# Mutating a helical minibinder against nucleoside 2-deoxyribosyltransferase

The starting design was an 88-residue minibinder that laid two helices against a bacterial nucleoside 2-deoxyribosyltransferase.

Target sequence: MESKLTIYLAGPLFTEAERIWNKRLGDELVTLIPNAEVFLPQVQAMKHMKAASVDFQSLVDDCIRSLERAHVIVVVRDGSDADSGTCWECGYGYAKRKRIIGVRTDFRGSEDEGLNAMLRRTCSKVIYHPSTREDPASLAREIAAHISDSEPG

Starting binder: SKKEEEIREIEEVMAQISKSLRKMRRMARNFEAARRAKRENRDEDDGDEDEYRERRYERFLEVFREGIDGMKEMQRELREELIEVEKQ

Computed backbone of the complex, before any changes:
């Protein structure tokens, strides 16, 4: 009997381009993975912004609850250096025994060694998908394939 | 060599974690300081909202500390791995 799979999609969310891309990736994952639920922090932010008054503390509570429920954390990070947020997300997943999938979409090459090394040693899988921001479907297929190919621990 | 390359990689990741731990610990101290300042400046009639706010602060700090503890454990495991690689 399959339980619902909860995915927390952690990535930049403050620009419209970032939010659009995150939503498209989330929609593709829900389509590809049976019984999947994807949490996008940006969706909760928009709900609270539309309310008569913005309640940022309820937004933080929603994000924390969703992070705690998540079975899989997908961390979308690009650039040449690991930052403290990436380190914390990897540490959190490690401490809570969650699967962390690192995603790099930056098409720059081996110049990303610092961030690549961090992800390789802390994530259960790192996906290097140098694609445009307009085609998250192939990335979603790679993420879904890794999730279905899980090994007993 | 592959051994030297692996040692360098492990050492770099450990250094990145150490830098991040310093930042995260500083952030935790800053949250505590801000929380203390708000309590000292709050209106006395905010009792129920104060309790709710304090619970939310505590919950956030719990989750934040869990990530910090994970970073420490990853670093401990990397240190053990480095020792084993150096023996090869």
């Amino acid at each position: 009997m399959e339980s619902k799979l909860t995915i927390y999609l952690a990535g930049p969310l403050f620009t419209e381009a970032e939010r659009i891309w995150n939503k498209r990736l989330g929609d593709e994952l829900v389509t590809l993975i049976p019984n999947a639920e994807v949490f996008l922090p940006q969706v909760q932010a928009m709900k609270h912004m539309k309310a008569a008054s913005v309640d940022f503390q309820s937004l933080v509570d929603d994000c924390i609850r969703s992070l705690e429920r998540a079975h899989v954390i997908v961390v979308v990070r690009d650039g040449s250096d690991a930052d403290s947020g990436t380190c914390w997300e990897c540490g959190y997943g490690y401490a809570k025994r969650k699967r962390i999938i690192g995603v790099r979409t930056d098409f720059r090459g081996s110049e990303d060694e610092g961030l690549n090394a961090m992800l390789r040693r802390t994530c259960s899988k790192v996906i290097y998908h140098p694609s445009t921001r307009e085609d998250p479907a192939s990335l979603a297929r790679e993420i879904a394939a890794h999730i279905s190919d899980s090994e007993p621990g | 060599s592959k051994k030297e390359e692996e040692i360098r990689e492990i050492e770099e990741v450990m250094a990145q974690i150490s830098k991040s731990l310093r930042k995260m610990r500083r952030m935790a101290r800053n949250f505590e300081a801000a929380r203390r300042a708000k309590r000292e400046n709050r209106d006395e009639d905010d009792g129920d909202e104060d309790e709710y706010r304090e619970r939310r602060y505590e919950r956030f700090l719990e989750v934040f500390r869990e990530g910090i503890d994970g970073m420490k454990e990853m670093q401990r495991e990397l240190r053990e791995e480095l020792i084993e690689v150096e023996k090869q």

All structures and binding outcomes here were predicted, not measured.

The binder's first helix ran from target R120 and R121, past M118, to S84 and W88. Its second helix covered target V60, I64, W88, Y92 and Y94, with salt bridges around the edges. Each variant was made from the best design so far, called the parent.

## E9Y, I10H and E12K

Computationally, this variant bound less well than the parent. Binder E9 had formed salt bridges with target R120 and R121, whereas tyrosine only grazed R120. Binder H10 lost the isoleucine's contact with target R121, and K12 settled against target G114. Removing negative charge near the arginines probably hurt.

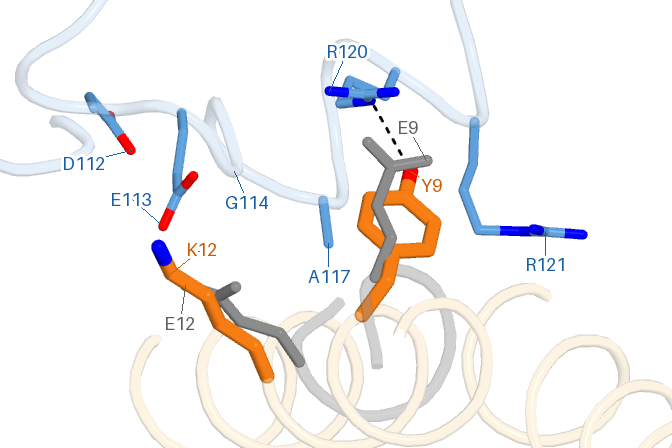
E9Y and E12K near target G114, R120 and R121, with old side chains gray, new ones orange and target residues blue. Here and below, any dashes link polar atoms that lie close in one sampled model; some don't hold up in repeat predictions, and the text doesn't count them.

## M24V, R56I and F64R

With these mutations, predicted affinity fell sharply. Binder M24 and F64 had rested on target W88, while R56 paired with target D55 and D61. The variant could not be placed reliably, so a cost from putting charge beside W88 was only a guess.

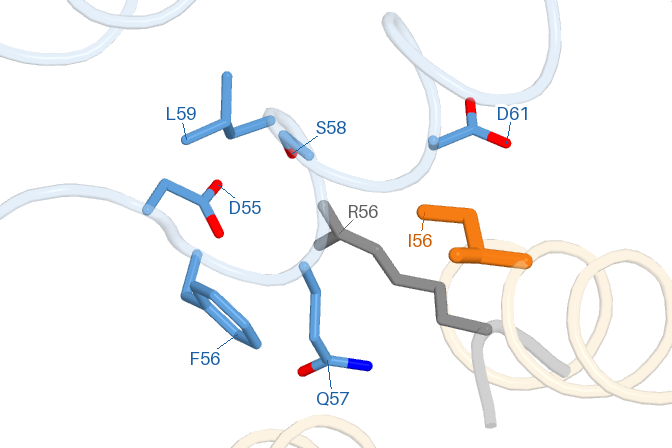
R56I near target D55, Q57 and D61.

## E66Y and E77W

Carrying these aromatics, the binder was predicted to bind worse. Binder Y66 still touched target Y92 and K96 but lacked the salt bridge. Binder W77 reached target R121 and T122 while giving up the hydrogen bond to Y94. Salt bridges from the first helix also disappeared, and the added bulk apparently did not compensate.

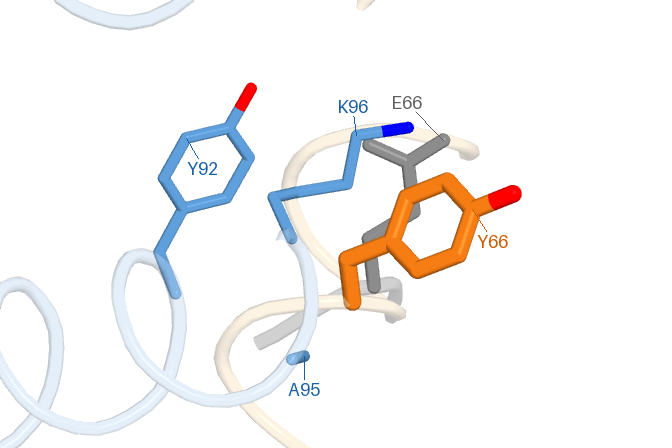
E66Y beside target Y92, A95 and K96.

## S20D, R56I and F64V

This variant compared favorably in the calculations and became the parent. Binder D20 exchanged the serine's hydrogen bond to target S84 for a salt bridge with R77. Binder I56 gave up the arginine's salt bridges, and V64 lost contact with target W88. The binder shifted, bringing its Q16 against target S80 and L115. The gain may have reflected this new seating as much as any one side chain.

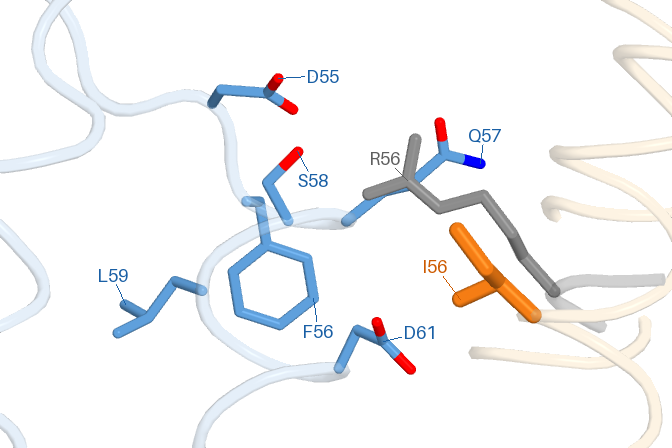
R56I alongside target D55, Q57 and D61.

## D20S, M27V and M71L

Modelled affinity dropped steeply with these mutations. Binder S20 lost the bridge to target R77, V27 no longer reached target S84 and W88, and L71 kept target G91 but lost Y94. Hydrogen bonds to target S80 also vanished, suggesting a looser hold on that loop.

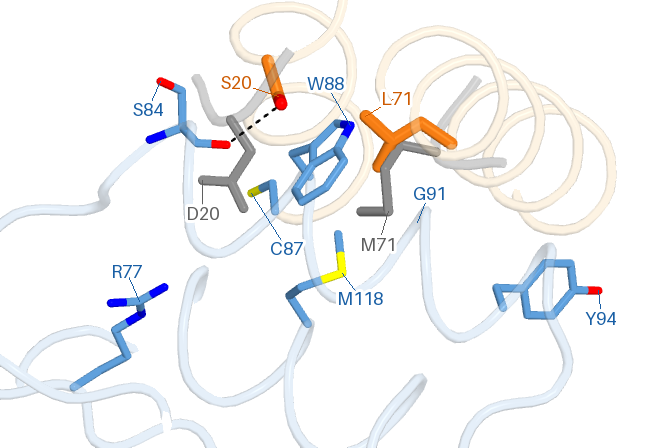
D20S and M71L among target R77, C87, G91 and Y94.

## M24V and R59H

This variant was predicted to bind better, and both mutations were kept. Binder V24 retained target C87 and W88 and added S84. Binder H59 replaced a salt bridge to target E68 with a hydrogen bond and lay against I64. The shorter side chains may have allowed a closer fit, as binder I56 and Y57 now met target V60 and F56, respectively.

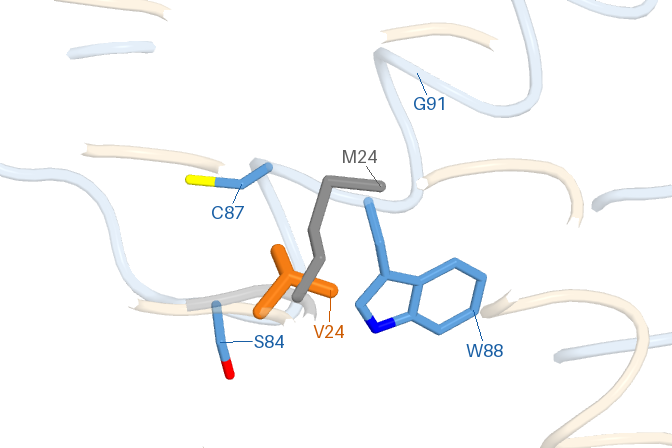
M24V beside target S84, C87 and W88.

## Q16L, K19R and M27D

Computationally, this variant outperformed the parent and replaced it. Where binder K19 had simply touched target D81, arginine formed a salt bridge and also hydrogen-bonded to the backbone of target S80, despite lying near the positive R77. Binder D27 added a hydrogen bond to target S84, while L16 traded target L115 and M118 for G114. Better polar pairing around the loop plausibly explained the gain.

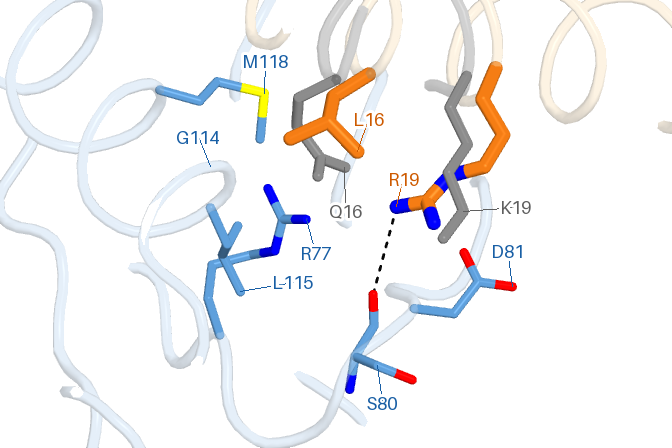
Q16L and K19R near target R77, S80, D81 and G114.

## V13D, F31Y and R53N

With these mutations, expected affinity fell. Binder V13 had lain against target A117 and M118. Aspartate lost M118 and paired with target R120 and R121, while binder E9 lost those same partners. Hydrophobic contact thus seemed to have been sacrificed merely to relocate salt bridges. Binder position 31 remained without lasting contact, and N53 kept target Q57.

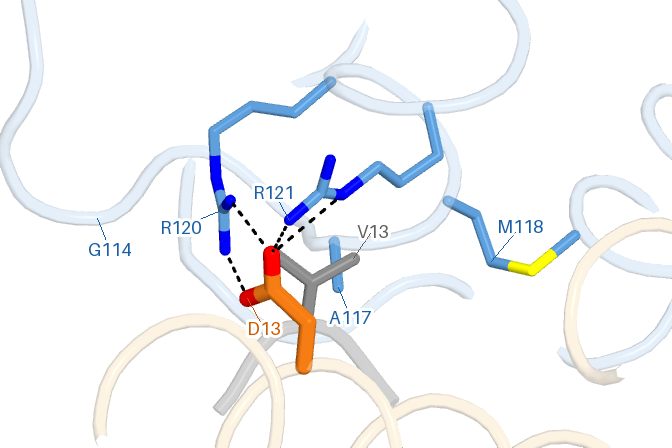
V13D near target A117, M118, R120 and R121.

## R53K, Y57I and E77K

Carrying these changes, the binder was predicted to bind like the parent, which was retained. Binder K53 still met target Q57, and I57 preserved the tyrosine's contacts with target F56 and Q57. Binder K77 lost the hydrogen bond to target Y94, which was either dispensable or offset by new contacts elsewhere.

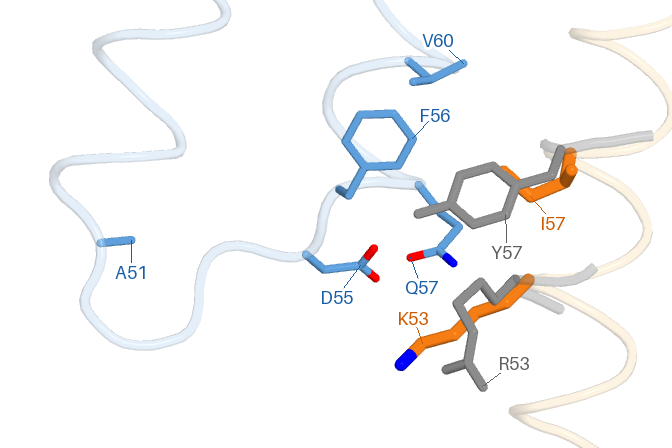
Y57I and R53K beside target F56 and Q57.

## E66Q, M71W and L78E

In the calculations, this variant bound far worse than the parent. Binder E66 had paired with target K96, M71 had touched target C87, and L78 had skimmed target R121. No dependable arrangement emerged, leaving crowding by tryptophan and the altered charges as possible causes.

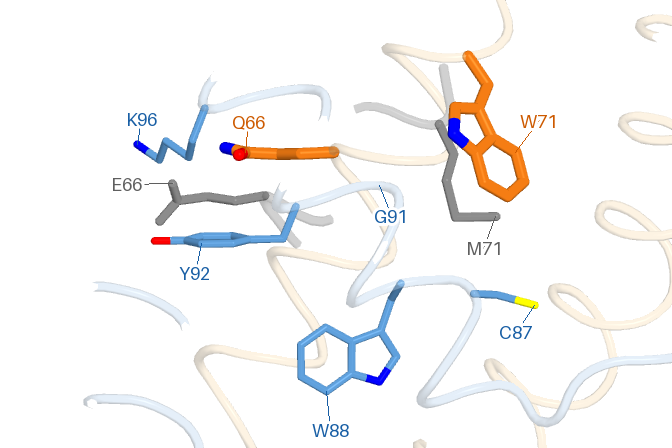
M71W and E66Q laid onto the parent's pose, near target C87, W88 and K96.

## K23Y, G67F and E73M

Predicted affinity fell greatly with these mutations. Binder K23 had formed a salt bridge with target D81, G67 had sat just against target W88, G91 and Y92, and E73 had contacted target Y94. The variant's placement was uncertain, but phenylalanine may have lacked room, and tyrosine could not supply the lysine's charge.

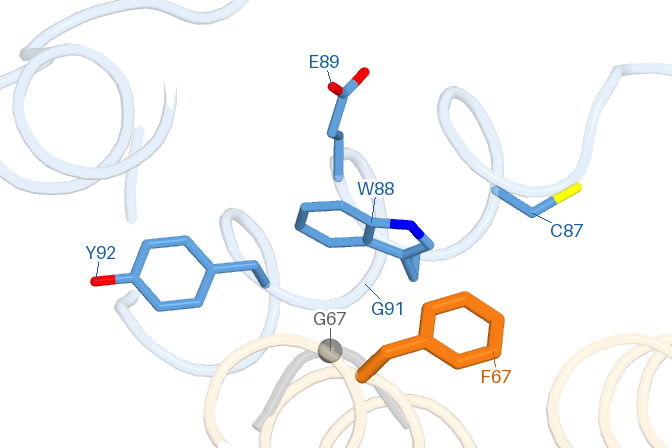
G67F overlaid on the parent's pose, beside target W88, G91 and Y92.

## F31Y, R53N and E77H

This variant was expected to bind about as well as the parent and was not adopted. Binder H77 preserved the hydrogen bond to target Y94, N53 kept target Q57, and Y31 made no lasting contact. Tolerance of F31Y and R53N here pointed to V13D as the likely liability in their earlier combination.

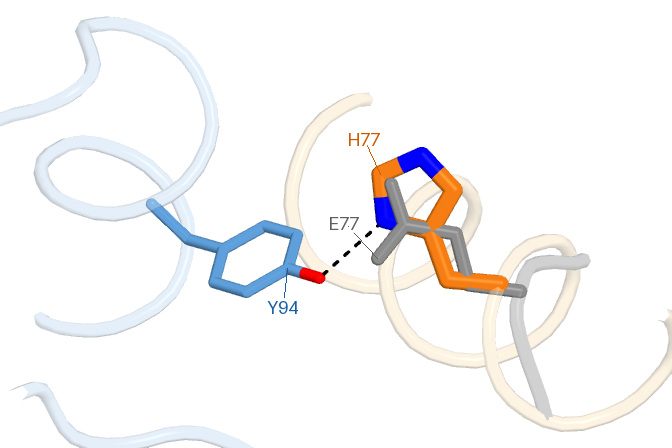
E77H beside target Y94.

## G70W, M71N and L78E

Computationally, this variant compared very poorly with the parent. Binder G70 had lain close to target G91, Y94 and A95, with M71 on target C87 and L78 near target R121. Without a trustworthy complex, the cause stayed open: tryptophan may have obstructed the target helix, or the polar replacements may have disrupted hydrophobic packing.

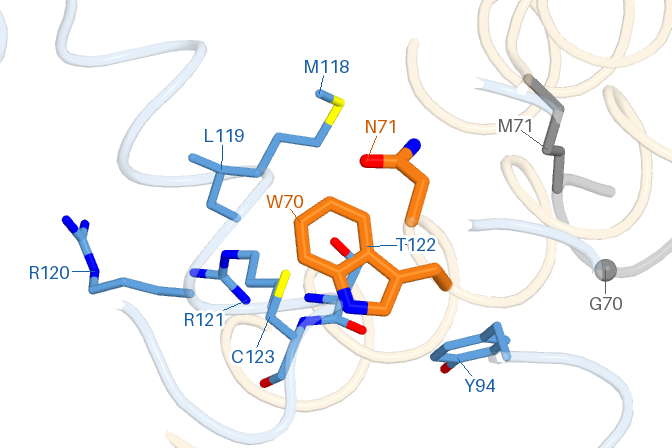
M71N and G70W placed on the parent's pose, near target Y94, M118 and T122.

## E6R, R42A and V64F

With these mutations, modelled affinity dropped sharply. Binder R6 lost the glutamate's faint contact with target R121, and loop position 42 stayed off the interface. Binder F64 touched target W88, as valine had, but binder I56 and H59 lost target V60 and I64, respectively. The larger ring may have displaced the helix, although its effect was not isolated.

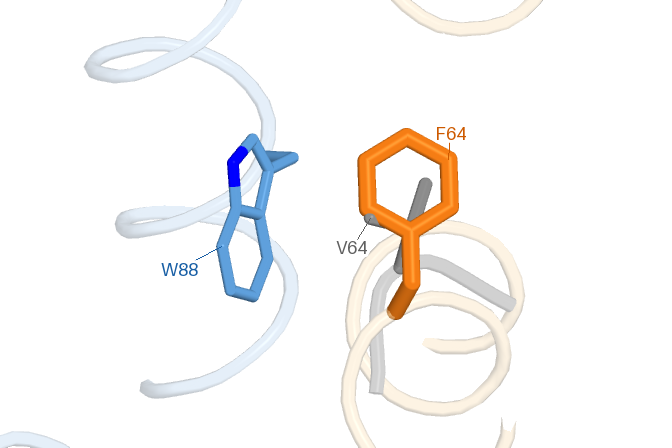
V64F beside target W88.

## K23D, D27R and E73Q

Carrying these mutations, the binder was predicted to bind far worse. Binder K23 had engaged target D81 and the A82 backbone, D27 had hydrogen-bonded to target S84, and E73 had touched target Y94. The new contacts could not be resolved, but repulsion between binder D23 and target D81 was a reasonable suspicion.

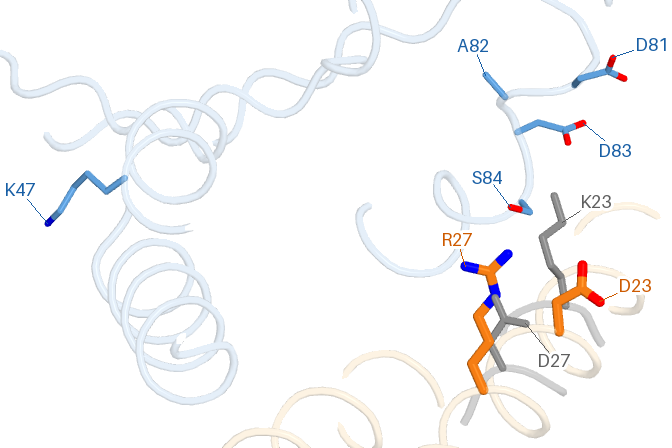
K23D and D27R near target D81, A82, D83 and S84.

## The final design and what the target wants

The best design carried Q16L, K19R, S20D, M24V, M27D, R56I, R59H and F64V. It had a confidently modelled interface and was predicted to bind far better than the start.

Final binder: SKKEEEIREIEEVMALISRDLRKVRRDARNFEAARRAKRENRDEDDGDEDEYRERIYEHFLEVVREGIDGMKEMQRELREELIEVEKQ

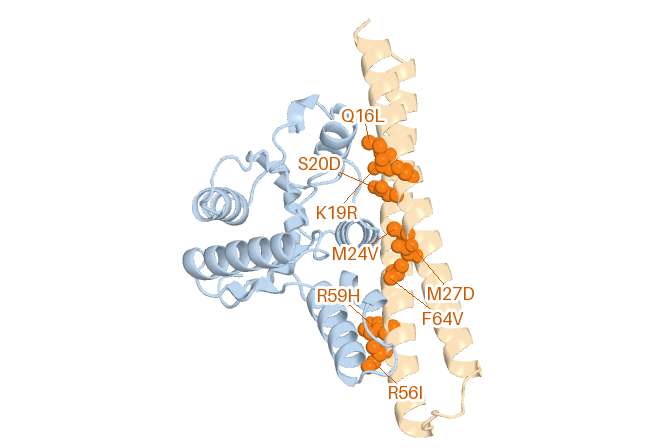
The final complex, with the target pale blue, the binder pale orange and side chains that differ from the start as orange spheres.

Because mutations came in groups, preferences at single positions remain inferences. On the binder's first helix, the predictions favored polar partners for target S80 through S84: positive side chains at 19 and 23, and aspartates at 20 and 27. The role of binder D20 was unclear, since it ended near the like-charged target D81 without its earlier bridge to R77. They also favored an acid at binder position 9 for target R120 and R121, and compact hydrophobic residues at binder 13 and 24 for target M118 and W88.

On the second helix, the predictions favored binder I56, H59, F60, V63 and V64 over the largely hydrophobic surface of target V60, I64 and W88. Binder M71 and M74 covered target C87 and C90, and binder E66 paired with target K96. Binder positions 31, 53 and 57 tolerated substitution, as did 77 with lysine or histidine.

The predictions disfavored combinations that put large aromatics in place of binder G67, G70 or M71, enlarged V64, made V13 or L78 acidic, or removed the positive charge of K23.